Side-chain changes in a nanobody against an Enorma glycosyltransferase

The starting design is a nanobody of 115 residues, modelled against a glycosyltransferase family 2 protein from Enorma. Its three binding loops, CDR1 to CDR3, and part of its framework lie across a helical surface of the target, with CDR3 reaching into the neighbouring loops. All structures and effects on binding described here come from computation rather than measurement.

Target sequence: MARAEGSRPQYTDSACTGRDGEVREAWRSAPLLALITPCFNEAEVLPIMIPRFVEELDRLAAAGSIAPASFLVLVDDGSNDETWSLIDAAAAANPGRVRGLHLGMNQGQQRALASGLASVRGKVDAAVTLDCDGQDDPSVLGIMVERYRAGFDVVCGVRSGRPADSAMKRATAHAFYRLLELIGGEVVFDHADFRLMASCVLDRLASVDDDRLYLRGLVPTLGFSLCTVAYERGERVAGDTRYSAQKMVRLALDGVRCALNMARRGK

Starting binder sequence: QVQLQESGGGLVQPGGSLRLSCAASGSDFSEAYLGWYRQPPGKQREWVATISPRGFTMYADSVKGRFAISRDNAKNTVYLQMNDLKPEDTAVYYCNAYVGRKLSWGQGTQVTVSS

Structure prediction before any mutation:
Amino acid sequence: MARAEGSRPQYTDSACTGRDGEVREAWRSAPLLALITPCFNEAEVLPIMIPRFVEELDRLAAAGSIAPASFLVLVDDGSNDETWSLIDAAAAANPGRVRGLHLGMNQGQQRALASGLASVRGKVDAAVTLDCDGQDDPSVLGIMVERYRAGFDVVCGVRSGRPADSAMKRATAHAFYRLLELIGGEVVFDHADFRLMASCVLDRLASVDDDRLYLRGLVPTLGFSLCTVAYERGERVAGDTRYSAQKMVRLALDGVRCALNMARRGK
Amino acid sequence: QVQLQESGGGLVQPGGSLRLSCAASGSDFSEAYLGWYRQPPGKQREWVATISPRGFTMYADSVKGRFAISRDNAKNTVYLQMNDLKPEDTAVYYCNAYVGRKLSWGQGTQVTVSS
Repeated sequence: MARAEGSRPQYTDSACTGRDGEVREAWRSAPLLALITPCFNEAEVLPIMIPRFVEELDRLAAAGSIAPASFLVLVDDGSNDETWSLIDAAAAANPGRVRGLHLGMNQGQQRALASGLASVRGKVDAAVTLDCDGQDDPSVLGIMVERYRAGFDVVCGVRSGRPADSAMKRATAHAFYRLLELIGGEVVFDHADFRLMASCVLDRLASVDDDRLYLRGLVPTLGFSLCTVAYERGERVAGDTRYSAQKMVRLALDGVRCALNMARRGK
Repeated sequence: QVQLQESGGGLVQPGGSLRLSCAASGSDFSEAYLGWYRQPPGKQREWVATISPRGFTMYADSVKGRFAISRDNAKNTVYLQMNDLKPEDTAVYYCNAYVGRKLSWGQGTQVTVSS
């Protein structure tokens, strides 16, 4: 089947279903999938979200969407609370399904994600990065896997206030690409991205020099097929909302400051 | 949304047992992730135990082996069986429910373990 080979896949309009209501035959087999989620001082959130992630992996495996050995990697970014002991206990209780990676000190979300991705490179067919706090709904994973199985190497989750606008989704994806290229990618990647990447993408990312890689984070996507999935980002799951809200505000302010500094430097 | 009501707290001697209950009203209890948290006097609230819709359980290290969380979907109730109670278990105990991407809390029940 020769689709227009010189054109990028322009869209699948529906985030959750095949085009025209028809089920498209999968072109790839069910992937061995790793979920990579960075954690810093999340001891009140993880008891809710770990079982939520595990049960979604179980659901997708039972549906034949992913390989049964697919797993969750929780990357503890040098937490000061019980986060690591929770992760360690969850891994012991769920061998083969939950893994922990303990970083010795807080290195920031991007380096925690990189460590998690490095730990699975060469060992999985695809990886998904997502936040551990419930803002990225795990139920979207099925759609992302469907796109992977249809032949896409990168499936980006894009936040939307409008859950089912196919024209908006396509425009948002292209604008997102262009914005990342213009403003140096790292600022956007510091805002927890919900994204599936096939193993070939993981290999390309690992082979690129780290210096200023975030500014050129979209260059590898020029050679990879990509589509987007719109999803509605929820509020953080909060056991202690005061601590979590305060930390999130500080991180958001740091992200905005970084983006403004980079924009000024690029102009 | 889901409303939660704890009961079963009280005064107990060290080594004793209590069973907390949390009755839920509202939709979709069988789909809820249920948990128990506690707030000791003068301290921040801390997690105790969780049970998922499919029966997966997790426990804080401080209570593992002594506490057991369970659920009865027919009665829309989550339980916390607390055995071998210690003075440091003294706290207000709260249940919560996460369903439909919304977290709901109960009002709390006092547990006092005095030696």

Residues are numbered sequentially along each chain, without an antibody numbering scheme. In CDR1, binder Y33 lies against target P51, R52 and E55 and hydrogen bonds to E55. In CDR2, S52 and the backbone of R54 bond to the same glutamate, and R54 forms a salt bridge with target D58. Binder W47, T50, F56 and M58 cover a largely nonpolar patch made of target P47, I50, P51, L86, A90 and N94, while framework Y37 meets target E44. In CDR3, Y98 and L103 rest on target I48, and R101 pairs with target D137.

Each variant is built on the best design so far, called the reference, and compared with it. At first this is the starting design.

The variant carrying R101G is predicted to bind far less well than the reference. The arginine makes a salt bridge with target D137 and hydrogen bonds to the backbone of target G134, Q135 and E232. Glycine has no side chain to do either job, and no reliable bound arrangement emerges, which suggests that the arginine anchors CDR3.

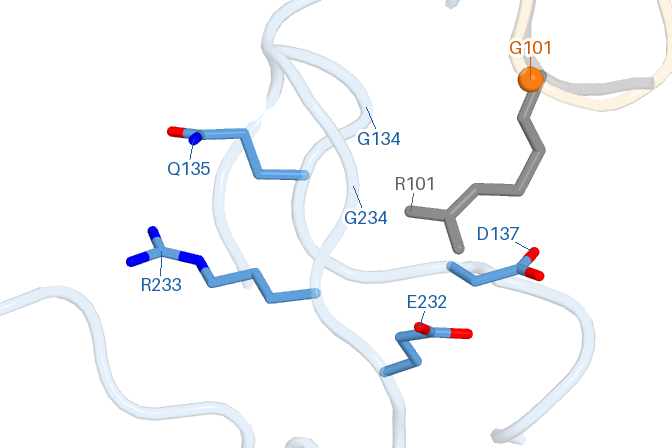
R101G overlaid on the reference pose near target G134, Q135, D137 and E232, with the old side chain gray, the new residue orange and the target blue. The close-ups each come from a single predicted structure, whose polar contacts are dashed; the text counts only contacts that most of the models share.

With P53L/Y98H, the binder is expected to associate much less readily than the reference. Binder P53 only grazes target E55, whereas Y98 lies against target I48 and V237. Histidine is smaller and more polar and may cover these nonpolar residues poorly. However, the variant cannot be placed with confidence, and either change could be responsible.

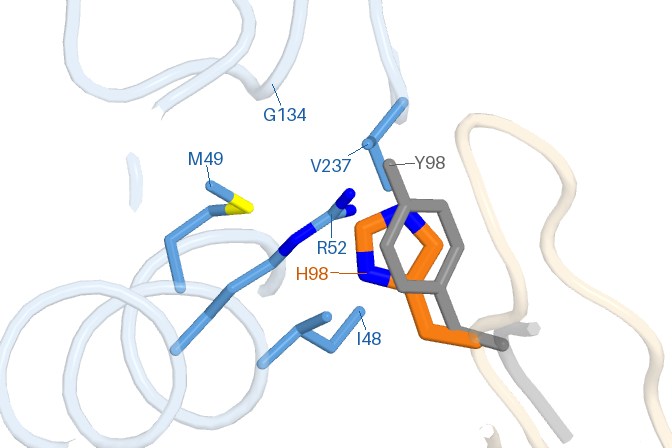
Y98H beside target I48, R52 and V237.

S52D gives a far worse binder in the prediction. The serine hydroxyl hydrogen bonds to target E55. Aspartate is larger and would bring a negative charge up to that carboxylate, so crowding and repulsion are both plausible reasons why the variant finds no convincing fit.

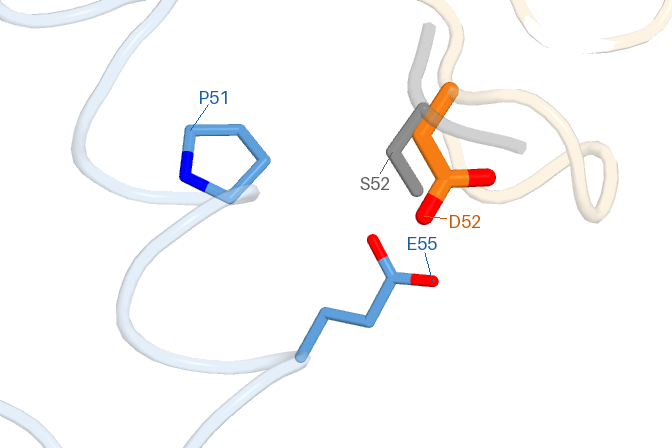
S52D beside target P51 and E55.

For R54W, computed binding is greatly worsened. The arginine runs alongside target E55, bonds to it through the backbone and pairs with target D58. Tryptophan cannot form the salt bridge, and its broad, rigid ring may be hard to accommodate against the helix. Without a dependable model of the complex, the cause remains uncertain.

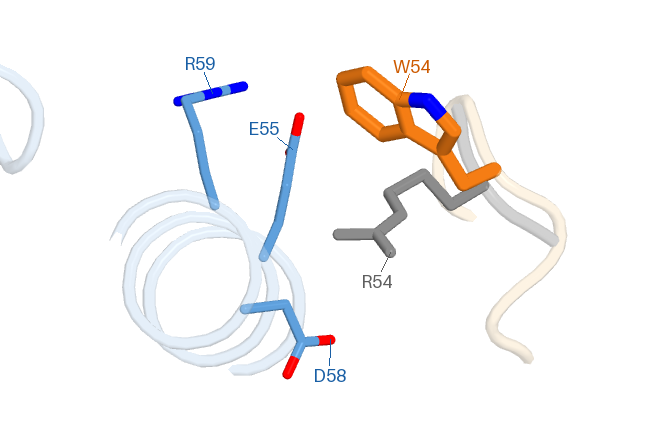
R54W beside target E55, D58 and R59.

The binder carrying R101H falls far short of the reference in predicted binding and has no well-defined position on the target. Histidine can form hydrogen bonds, but it is shorter than arginine and mostly uncharged at neutral pH. It probably cannot both pair with target D137 and reach the surrounding backbone.

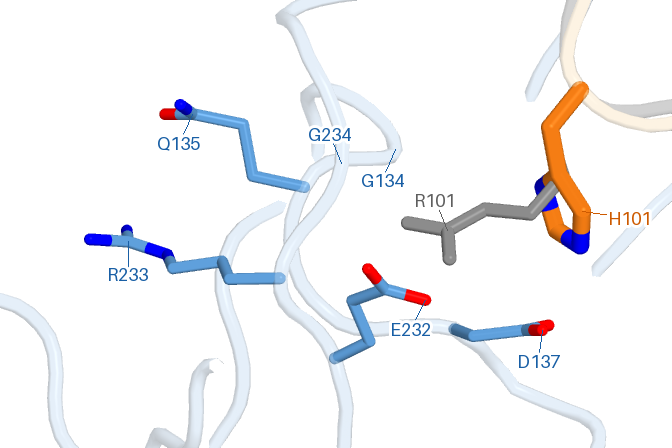
R101H overlaid on the reference pose near target G134, Q135, D137 and E232.

The T50M/R101L variant is modelled as associating much less readily, and its placement is unreliable. Methionine adds bulk where binder T50 touches target P47, and leucine removes the charge and hydrogen bond donors that R101 offers the loops around target D137. The earlier results at position 101 suggest that losing arginine is explanation enough, so T50M cannot be judged separately.

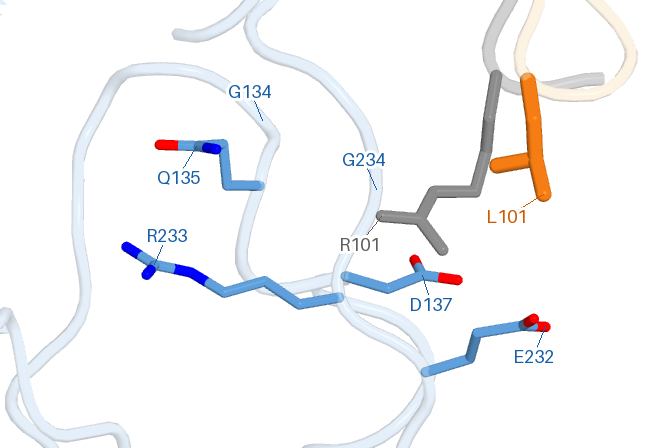
R101L overlaid on the reference pose near target Q135, D137 and E232.

R54L/T57I yields a far better predicted binder. Leucine still rests against target E55, but the backbone hydrogen bond to it and the salt bridge with target D58 are gone, and binder Y33 no longer packs against E55. Position 57 has no steady contact with the target before or after. These contacts do not explain the gain, and neither change can take sole credit, though the salt bridge is evidently dispensable. Both changes are carried forward in the new reference.

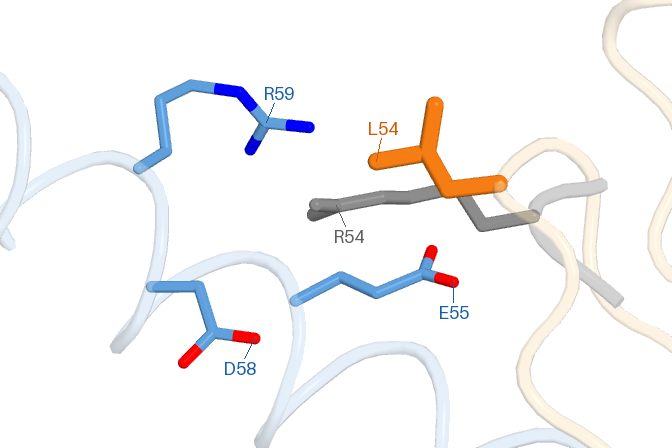
R54L beside target E55, D58 and R59.

With L54T, predicted binding holds about steady. Threonine keeps the contact with target E55 and adds a hydrogen bond to it. Elsewhere, binder Y33 regains its packing against E55 and Y98 engages target R52, while binder T50 and R101 lose hydrogen bonds to the target backbone. The gains and losses may cancel. Position 54 appears to accept a modest side chain of either polarity, and the reference keeps leucine.

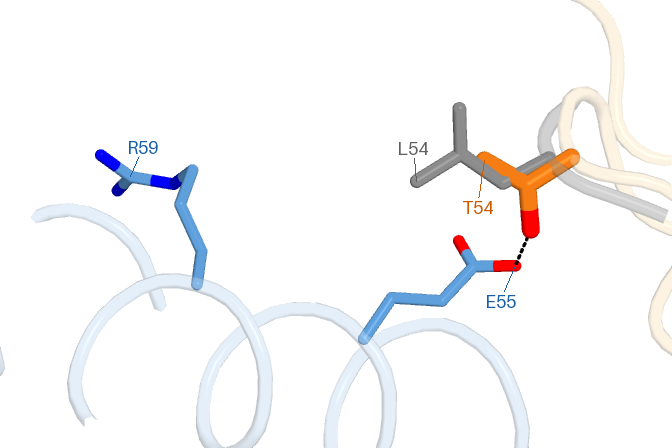
L54T beside target E55 and R59.

The variant bearing S52R is computed to underperform the reference by a wide margin. A positive charge might seem a good replacement for the serine's hydrogen bond to target E55, yet no credible complex results. Since aspartate also fares badly here, size is a likelier common cause than charge.

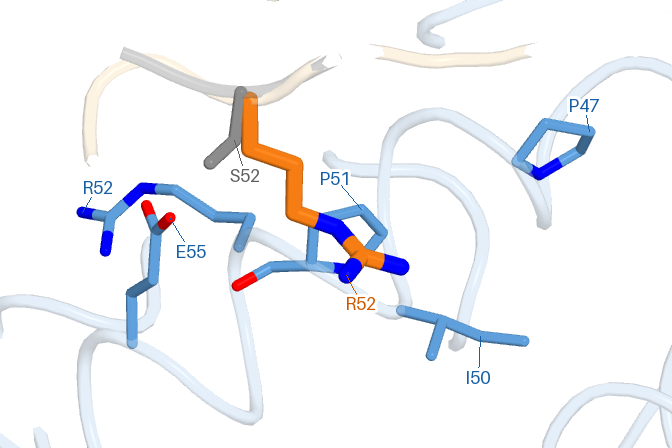
S52R overlaid on the reference pose near target P51, R52 and E55.

With Y33L/G55S, the binder is expected to associate less readily than the reference. Leucine keeps contact with target P51 and picks up I48, but gives up the tyrosine's contact with target R52 and its hydrogen bond to E55. Binder Y98 now touches R52 instead. Binder position 55 only brushes the target as either glycine or serine. The lost tyrosine contacts are thus a reasonable explanation, although an effect of G55S on loop shape cannot be excluded.

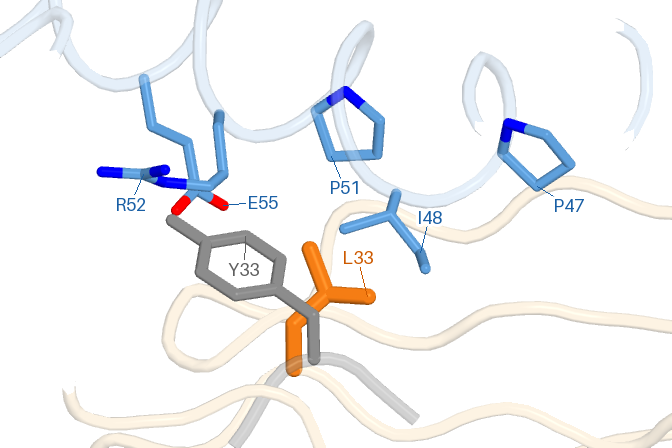
Y33L beside target I48, P51, R52 and E55.

Y33D/L103F makes a much poorer predicted binder, with no trustworthy bound structure. Aspartate removes the ring lying over target P51 and R52 and puts an acid near target E55. Phenylalanine enlarges a side chain that already meets target I48, V237 and A238. Repulsion, crowding or both could account for the loss.

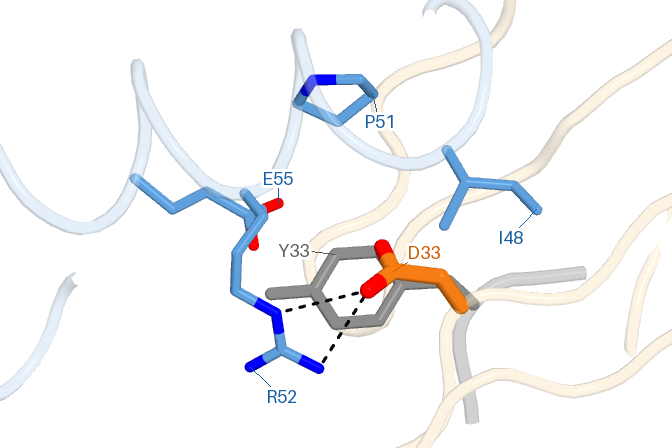
Y33D beside target P51, R52 and E55.

For Y33W/S52R, modelled binding is sharply worsened, and the binder's position is again uncertain. Both changes remove a hydroxyl that bonds to target E55, and both add bulk. S52R alone already causes a large loss, so this variant says little about whether tryptophan could replace Y33.

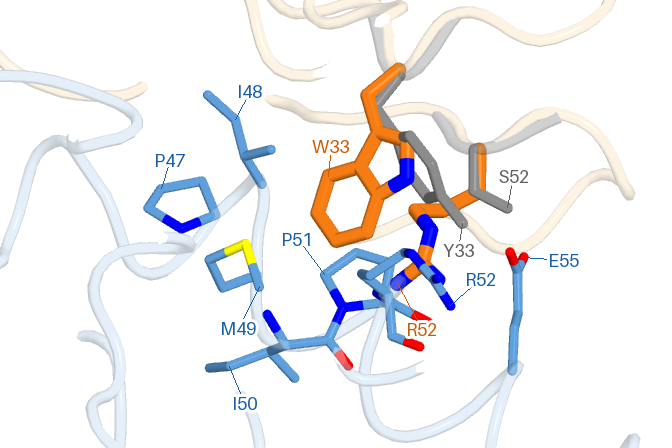
Y33W/S52R overlaid on the reference pose near target I48, P51, R52 and E55.

The binder with Y98I trails the reference badly in predicted binding. Isoleucine is hydrophobic, like the target I48 and V237 that the tyrosine covers, but the variant settles into no clear pose. Taken with the histidine variant, this suggests that the site needs the reach and broad face of tyrosine, beyond simple hydrophobicity.

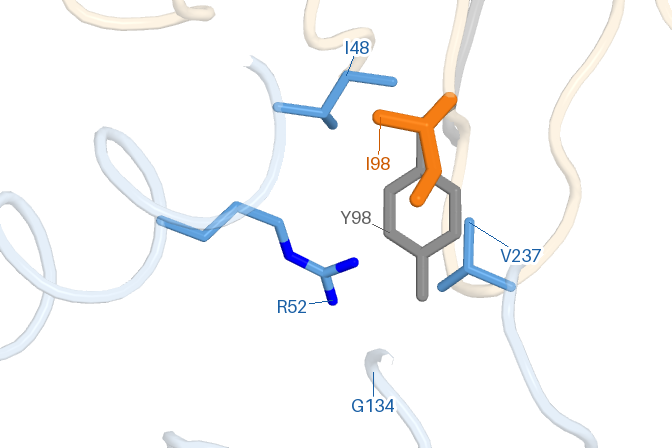
Y98I beside target I48, R52 and V237.

The F56T/M58S variant is predicted to associate about as readily as the reference. Binder F56 and M58 together cover target P47, I50, P51, V54, A90 and N94. In their place, threonine hydrogen bonds to target E55 and serine makes no lasting contact. Binder Y33 gains packing against E55, Y98 reaches target M49 and the backbone of G134, and both Y98 and L103 leave target V237. The new contacts may offset the lost nonpolar ones. Neither change is kept.

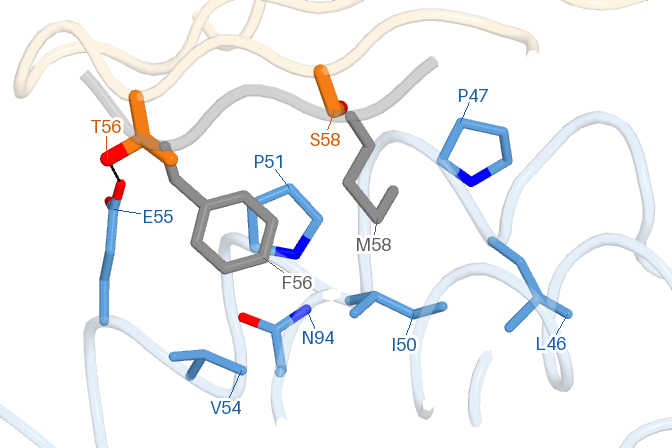
F56T/M58S beside target P47, I50, P51, V54, E55 and N94.

T50D produces a far weaker binder by prediction. In the reference, the threonine hydrogen bonds to the backbone of target P47. A charged aspartate cannot donate that bond and would sit against a nonpolar surface, which may explain why no reliable complex is found.

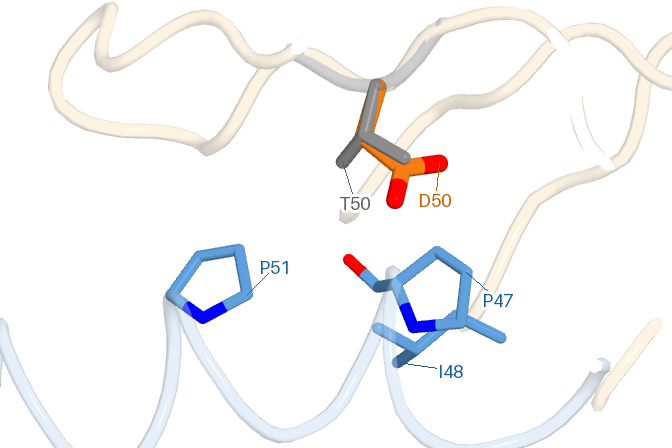
T50D overlaid on the reference pose near target P47, I48 and P51.

With L103Q, computed binding is worsened. Leucine fits against target I48, V237 and A238, whereas the polar glutamine only skims I48 and V237. Binder Y37 and R101 also lose hydrogen bonds to the target backbone. New contacts from binder F56 to target I50 and from binder Y98 to target R52 apparently do not compensate, suggesting that a nonpolar residue here helps seat CDR3.

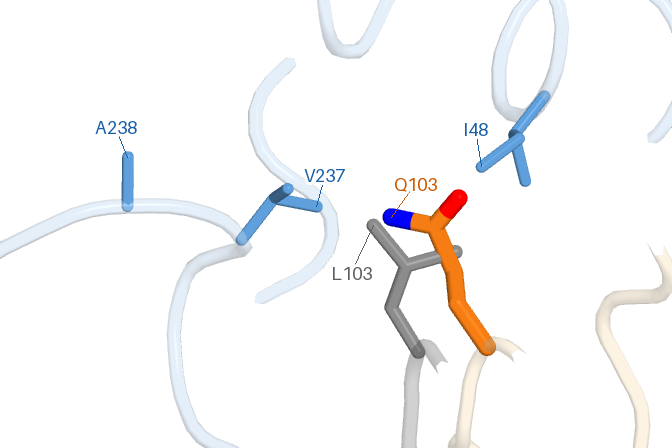
L103Q beside target I48, V237 and A238.

The variant carrying S52G is predicted to outperform the reference by a wide margin. Glycine gives up the serine's hydrogen bond and scarcely meets target E55. Around it, binder Y33 gains packing against E55 and a hydrogen bond to target R59, and binder T50 meets target P51. Binder Y37 loses its bond to target E44, and L103 its contact with target V237. Removing the side chain may let the loop settle closer to the helix, an inference that also fits the losses with aspartate and arginine. The change is kept.

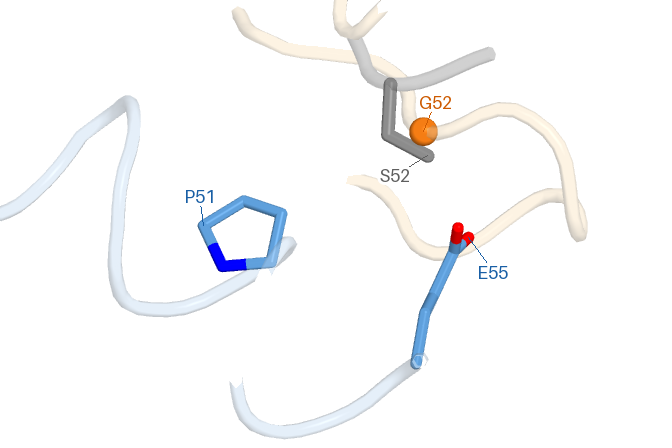
S52G beside target P51 and E55.

The best design overall is S52G/R54L/T57I, which has a confidently modelled interface and is predicted to bind far better than the starting design.

Final binder sequence: QVQLQESGGGLVQPGGSLRLSCAASGSDFSEAYLGWYRQPPGKQREWVATIGPLGFIMYADSVKGRFAISRDNAKNTVYLQMNDLKPEDTAVYYCNAYVGRKLSWGQGTQVTVSS

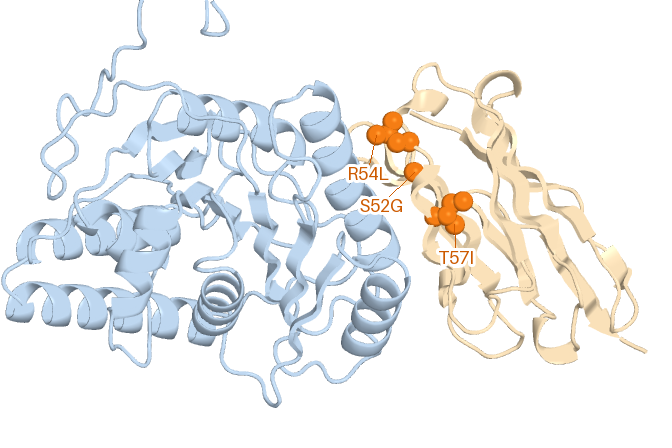
The whole final complex, with the target pale blue, the binder pale orange and the changes S52G/R54L/T57I as orange spheres.

Against this target, the predictions favor a compact CDR2 lying close to the helix that bears P51 and E55. In the final model, target E55 is held by the backbone of binder L54, G55 and F56, along with the side chain of Y33. Glycine is the preferred residue at binder position 52, and threonine suits position 50. Leucine or threonine serves at 54 alongside I57, whose separate contribution is unknown. Tyrosine is the safest choice at 33, although it is never replaced on its own, while 56 and 58 together tolerate small polar residues.

In CDR3, the predictions favor arginine at 101 to meet target D137 and the nearby backbone, with tyrosine at 98 and leucine at 103 covering the surface around target I48. They argue against side chains larger than serine at 52, an acid at 50, tryptophan at 54, shorter replacements at 98 or 101, and a polar side chain such as glutamine at 103.